The target is a type II toxin-antitoxin system RelE/ParE family toxin from Alphaproteobacteria.

Target sequence: MATVVFTPAAEREVDDLHAWISQRAGERIADAFVERIVSYCLGFSTFPERGRKRDDLLPGLRTIGFERRVTIAFVIDGDLVSIEGVFYGGRDFERKTSVNE

Starting nanobody (VHH), numbered sequentially along the chain: QVQLQESGGGLVQAGGSLRLSCAASGSTFYLDAMGWYRQAPGKQRELLASIEPGGITNYADSVKDRFTISRDNAKNTVYLQINSLKPEDTAVYYCNSKRLRGPDYAEEYWGQGTQVTVSS

Here is the predicted structure of the unmutated complex.
């Protein structure tokens, strides 16, 4: 049974997602959604070898979708599962149009 | 923008060791996955070792018993200890930084490289 940890980058992404949803739909909905994401990631403690291999992005990386709008990026190292990223499709649209490039 | 500078290369006898260093300029080094690659003349660049922000390492099978990657986030530096060197290890060694920005995209930076030459 593997131990699941979140990297600092993944923690920040979850926090940012919570804030974004809270402003659109309220804190209760944001809390519930983030709780489902975290619970799903913690479930990788059993049968962690899931999703698609993405060694082209980072060595050892796997990605898997959650509830259609979320992509979870993670690495497995023995009894450790490291959540490397949590990505929500809607947010990146606005960043692409930024003039701060 | 991340800038990477390798050092520690040079000429060494077979069986010897070197410690390569890569200094990164940037306030978010601790968020990056760092890696070491090498390229010999006429060959493709190959991944040797990588280390994630959380400390998980990955090694190519060809070097896993001889090379060790480590990072010091306080100094914004990644290291590659290269032991039991062989003439076939002769190459330019490159430092690489990657930041995962989305489900299909990593922002990537390269150093200029440091030459390692192993004489028999």

All structures and outcomes below are computational predictions, and none has been tested experimentally.

## Mutant 1: G54S

The G54S mutant should bind the target more avidly than the starting design, which serves as the initial reference. The starting nanobody cannot be placed reliably on the target, so there are no earlier contacts to compare. In the mutant, S54 in CDR2 forms a hydrogen bond with S82 on a target strand. Serine adds a hydroxyl with little bulk and is less flexible than glycine, and either property may help settle the loop. G54S is carried forward into the new reference.

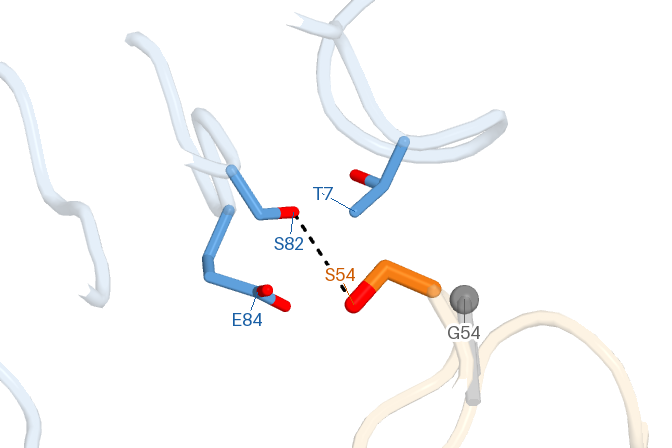
G54S near target T7, S82 and E84, with the old side chain in gray, the new one in orange and target residues in blue. Dashes in these pictures mark polar contacts in a single prediction; the text counts only contacts that most of the models share.

## Mutant 2: L100F

L100F is worth a look because it is predicted to impair binding severely. In the reference, L100 in CDR3 nestles among target L57, L58, L61, E84 and F87, a largely hydrophobic patch where a loop meets the strands. With phenylalanine, the modelled complex becomes uncertain. The side chain is still nonpolar, so the likely difficulty is fitting a larger, rigid ring into space that suits a branched leucine. L100 is retained.

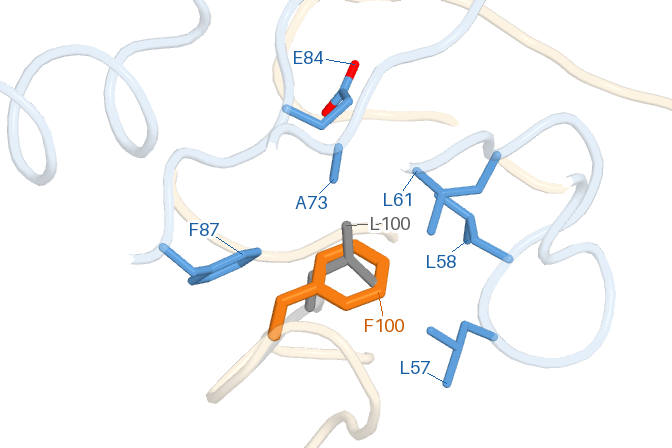
L100F with target L57, L58, L61, A73, E84 and F87.

## Mutant 3: L100Q

With the reference as the baseline, L100Q sharply lowers predicted affinity. Again, no dependable binding arrangement emerges. Glutamine is close to leucine in size, but would bring a polar amide among the target's leucines and F87, where it could struggle to replace its hydrogen bonds to water. Together, the two changes at this position suggest that both shape and hydrophobicity matter. The reference is unchanged.

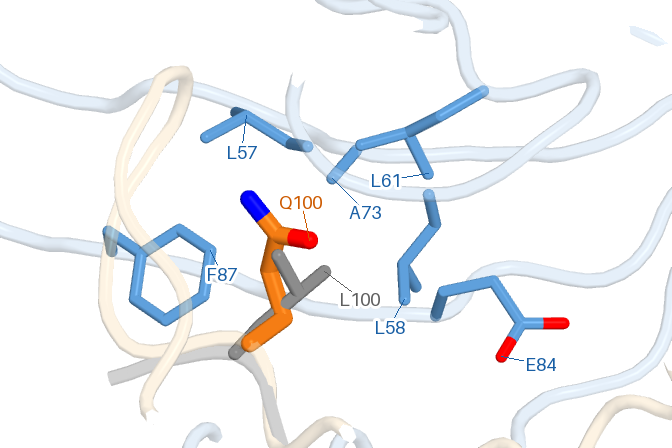
L100Q laid onto the reference pose, with target L57, L58, L61, A73, E84 and F87.

## Mutant 4: F29S

The F29S mutant is expected to bind more tightly than the reference. Neither phenylalanine nor serine makes a persistent target contact at this CDR1 position. Elsewhere, binder S54 gains a hydrogen bond to target E84, while binder Y30 and L31 lose contact with target P8, and binder N58 with target P59. The effect is presumably indirect, perhaps through the shape of CDR1, and the contacts alone do not explain it. F29S joins G54S in the reference.

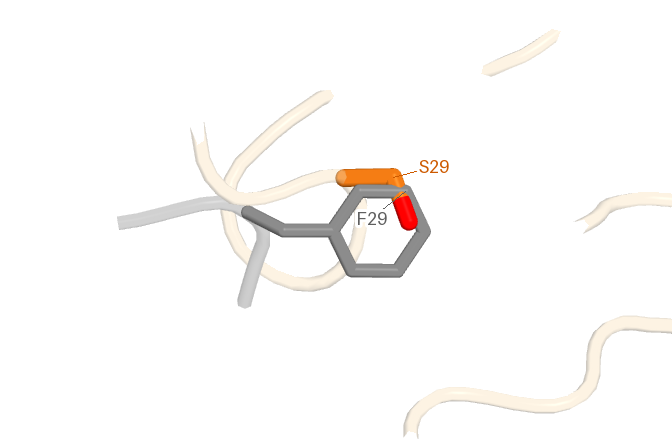
F29S, with no target residue close enough to be drawn.

## Mutant 5: G102D

G102D is of interest because it greatly weakens modelled binding. G102 in CDR3 only grazes target F87. Aspartate keeps that slight contact and also brushes target E94, while the backbone of binder P103 gains a hydrogen bond to target R54. A carboxylate near an aromatic ring and another acid may be unfavorable enough to outweigh the new bond, or the loop may have little room for it. The change is discarded.

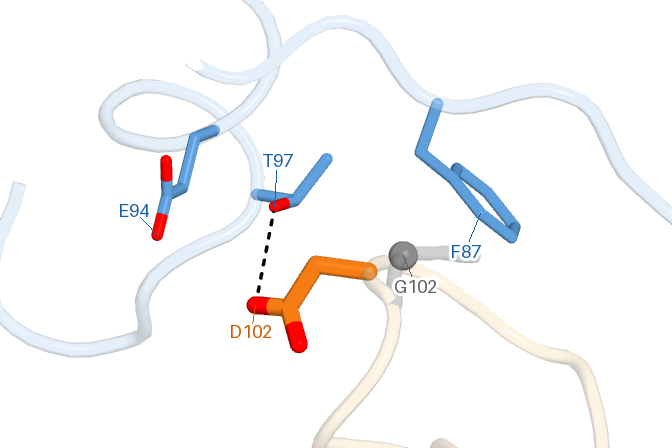
G102D with target F87, E94 and T97.

## Mutant 6: P103L

Relative to the reference, P103L lowers computed affinity by a wide margin. P103 in CDR3 rests against target T71 and F87, whereas the leucine mutant has no well-defined placement. Proline offers a compact nonpolar surface and also restrains the backbone. Leucine keeps the hydrophobicity but is longer and more flexible, so it may disturb both the local fit and the shape of the loop. P103 stays.

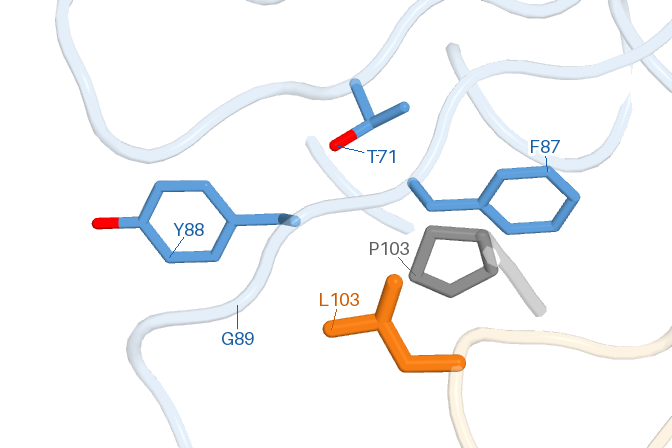
P103L laid onto the reference pose, with target T71, F87, Y88 and G89.

## Mutant 7: A106I

The A106I mutant should bind less avidly than the reference. A106 in CDR3 makes only light contact with target L57 and L58. Isoleucine engages both more fully, and binder L31 regains contact with target P8. However, binder L47 in the framework and S50 in CDR2 both lose contact with target P59. The extra bulk may improve the fit on one side of this target loop at the expense of the other. Alanine is kept.

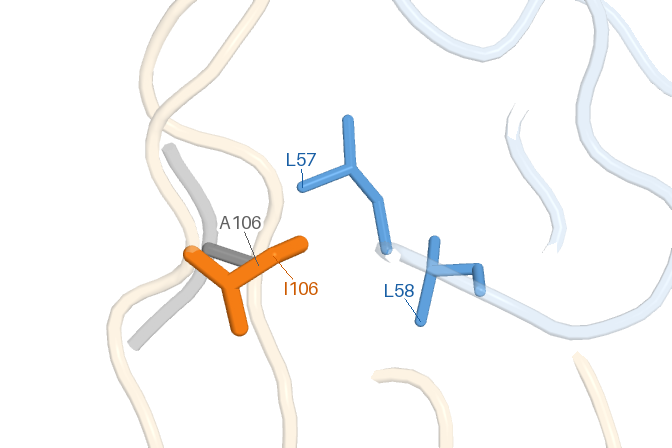
A106I with target L57 and L58.

## Mutant 8: I56R

I56R merits a look because it is predicted to impair binding. I56 in CDR2 lies across target strand residues V75, D77 and L80. Arginine keeps V75 and D77 and hydrogen bonds to the backbone of target P59, but gives up L80.

In CDR3, the P103 backbone gains a hydrogen bond to target R54, and D104 forms a salt bridge with target R52. Against this, binder A33 and S50 lose contact with target L58 and P59, respectively, and the bond from binder S54 to target E84 disappears. The new polar interactions apparently fail to compensate for these losses. The reference keeps I56.

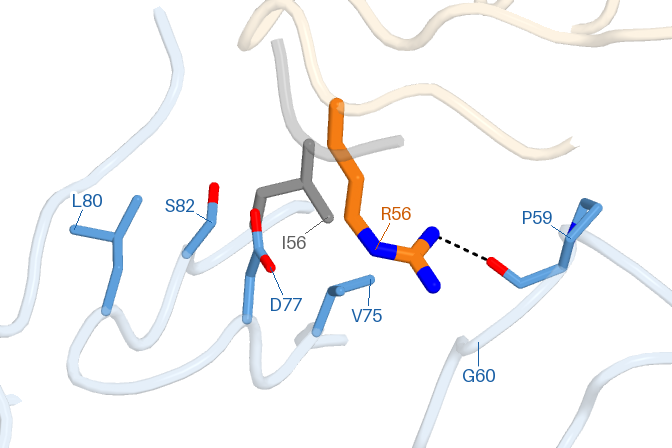
I56R with target P59, G60, V75, D77, L80 and S82.

## Mutant 9: G102R

Against the reference, G102R steeply reduces predicted affinity. Glycine's glancing contact with target F87 gives way to a complex that cannot be modelled with confidence. Since aspartate also fares badly here, the sign of the charge is unlikely to be the whole explanation. This part of CDR3 may tolerate bulk poorly, or charge of either kind. The change is not adopted.

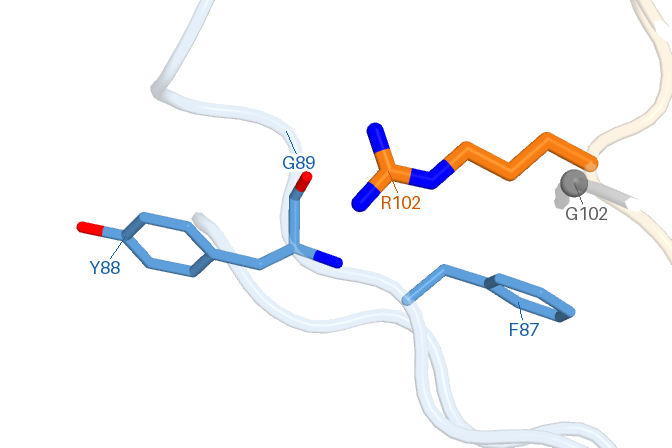
G102R laid onto the reference pose, with target F87, Y88 and G89.

## Mutant 10: R101P

The R101P mutant should bind far less avidly than the reference. R101 in CDR3 has only marginal contact with target F87, yet with proline the nanobody no longer settles on the target. That contact does not account for so large an effect. Proline removes a positive charge and a backbone hydrogen-bond donor, and its ring could distort the stretch carrying binder L100 and P103. R101 is retained.

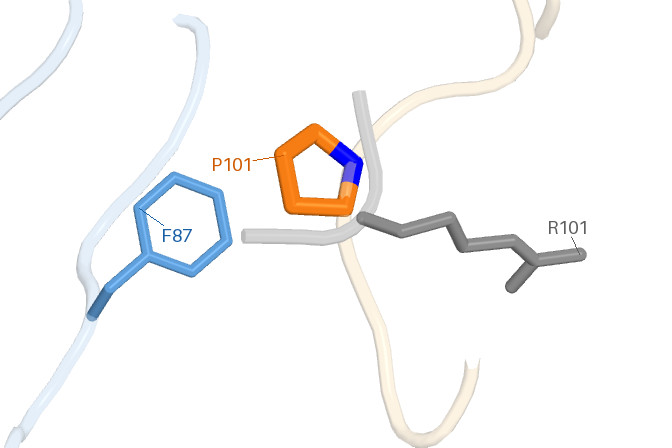
R101P laid onto the reference pose, with target F87.

## Mutant 11: S54D

S54D is notable because it is expected to weaken binding greatly. In the reference, S54 in CDR2 hydrogen bonds to target E84, while the aspartate mutant yields no reliable complex. A serine hydroxyl can donate a hydrogen bond to glutamate, but a charged aspartate cannot and would probably repel it. Serine remains in place.

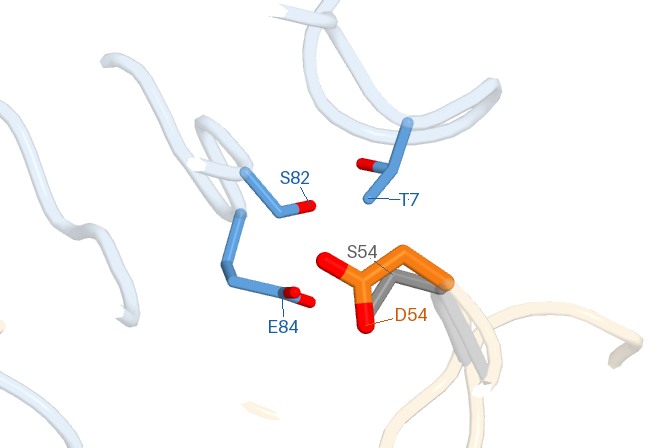
S54D laid onto the reference pose, with target T7, S82 and E84.

## Mutant 12: D32Q and N58K

With the reference as the baseline, D32Q and N58K together raise predicted affinity. D32 in CDR1 has no lasting target contact, whereas Q32 sits against target A9 and hydrogen bonds to both the backbone and side chain of target E84. A neutral amide plausibly suits this acidic neighbor better than a carboxylate does. In CDR2, N58 only skims target P59 and G60. The longer K58 lies along both and reaches the backbone of target I76 with a hydrogen bond.

The nanobody also shifts on the target. Binder Y30 now contacts P8 and A9 in a target helix and hydrogen bonds to its R12, while binder S54 loses its bond to target E84. Neither change is tested alone, so the gain belongs to the pair. Both enter the reference.

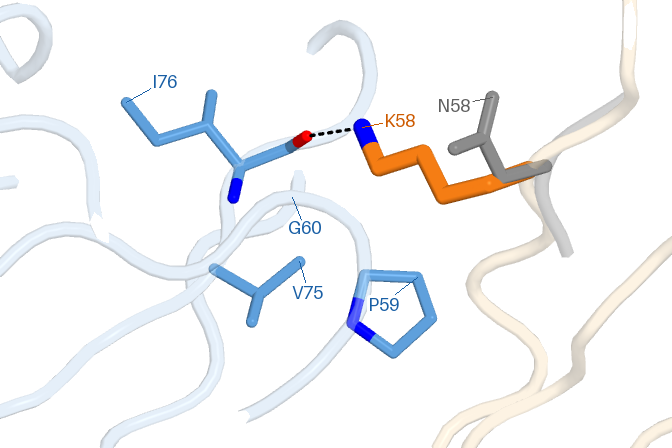
N58K with target P59, G60, V75 and I76.

## Mutant 13: E52L

The E52L mutant is predicted to bind less tightly than the reference. E52 in CDR2 sits close to target E84, an apparently unfavorable pairing of negative charges. Leucine removes that pairing and makes contact with target V75 and E84, but binder K58 loses its hydrogen bond to the backbone of target I76. That loss, or the cost of placing a nonpolar group against a carboxylate, may outweigh the relief. E52 is kept.

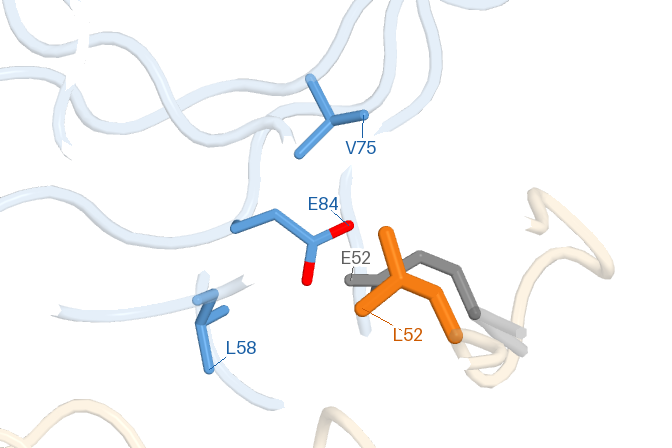
E52L with target L58, V75 and E84.

## Mutant 14: I56G

I56G deserves attention because it strongly impairs computed binding. Without the isoleucine side chain, the CDR2 contacts with target V75, D77 and L80 dwindle to a faint touch on D77. Binder Y30 also loses its hydrogen bond to target R12, binder Q32 its contact with target A9, and binder L47 its contact with target P59. Arginine, which preserves part of the strand contact, was less damaging in its own comparison. Both results suggest that nonpolar bulk here helps seat the whole nanobody. I56 stays.

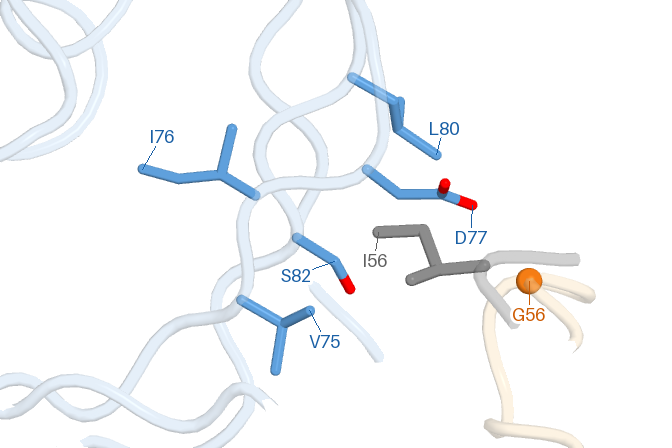
I56G with target V75, I76, D77, L80 and S82.

## Mutant 15: A33V

Measured against the reference, A33V brings a large drop in predicted affinity. A33 in CDR1 lightly touches target L58 and P59. Valine presses more closely on L58, but binder Y30 loses contact with target P8 and A9. The branched side chain may push CDR1 away from the target helix. As with A106I, a fuller local contact comes with losses elsewhere, and the change is dropped.

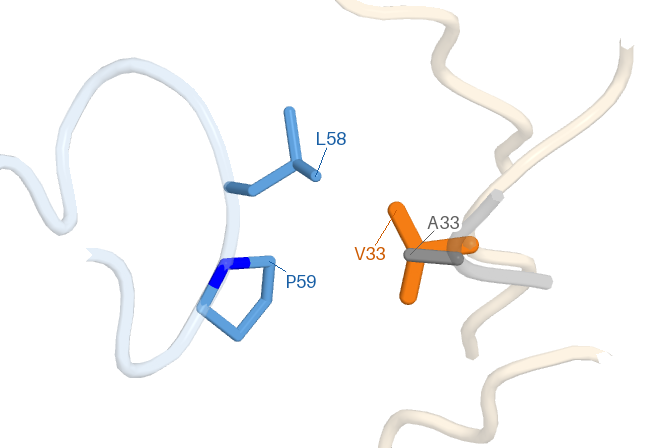
A33V with target L58 and P59.

## Mutant 16: G102S

The G102S mutant should bind more avidly than the reference. Like glycine, serine at this CDR3 position only brushes target F87, and the one contact gained is between binder A106 and target L57. The benefit is therefore probably indirect, perhaps from a steadier loop. Serine is smaller than aspartate or arginine and is uncharged, which could explain the contrast, although those two were tested in an earlier reference. G102S is carried forward.

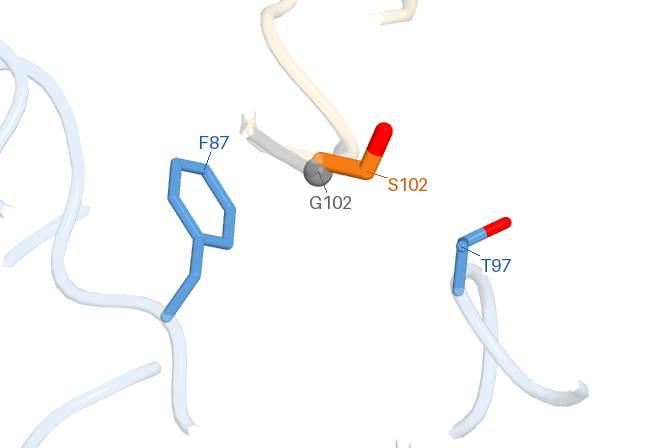
G102S with target F87 and T97.

## Final design

The best design overall combines F29S, D32Q, G54S, N58K and G102S. It is predicted to bind far better than the starting nanobody, and its interface is modelled with confidence.

Final sequence: QVQLQESGGGLVQAGGSLRLSCAASGSTSYLQAMGWYRQAPGKQRELLASIEPSGITKYADSVKDRFTISRDNAKNTVYLQINSLKPEDTAVYYCNSKRLRSPDYAEEYWGQGTQVTVSS

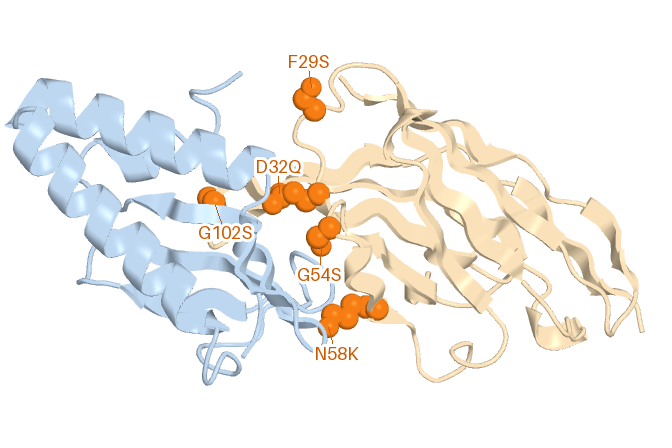
The whole final complex, with the target in pale blue, the binder in pale orange and side chains that differ from the start as orange spheres.

## What the predictions favor

The predictions favor well-fitted nonpolar side chains at three binder positions: L100 against target L57, L61 and F87, P103 against target T71 and F87, and I56 across target V75, D77 and L80. Binder L47, S50, K58 and K98 surround target P59, and alanine is preferred to larger branched residues at binder positions 33 and 106.

Polar contacts complete the modelled interface. Binder Y30 hydrogen bonds to target R12, Q32 to target E84, and K58 to the backbone of target I76. In CDR3, R101 and D104 form salt bridges with target E101 and R54, respectively, although these pairings are not tested individually. Serine is favored at binder positions 29, 54 and 102, despite making little or no target contact in the final model.

The changes to avoid in the binder are aspartate at 54, charged or bulky residues at 102, proline at 101, and any that alter the size or polarity of the three nonpolar anchors. Binder E52 and E107 remain near the like charges of target E84 and E101, but E52L shows that removing such a pairing need not improve predicted binding. A new contact should be weighed against what it displaces elsewhere on the interface.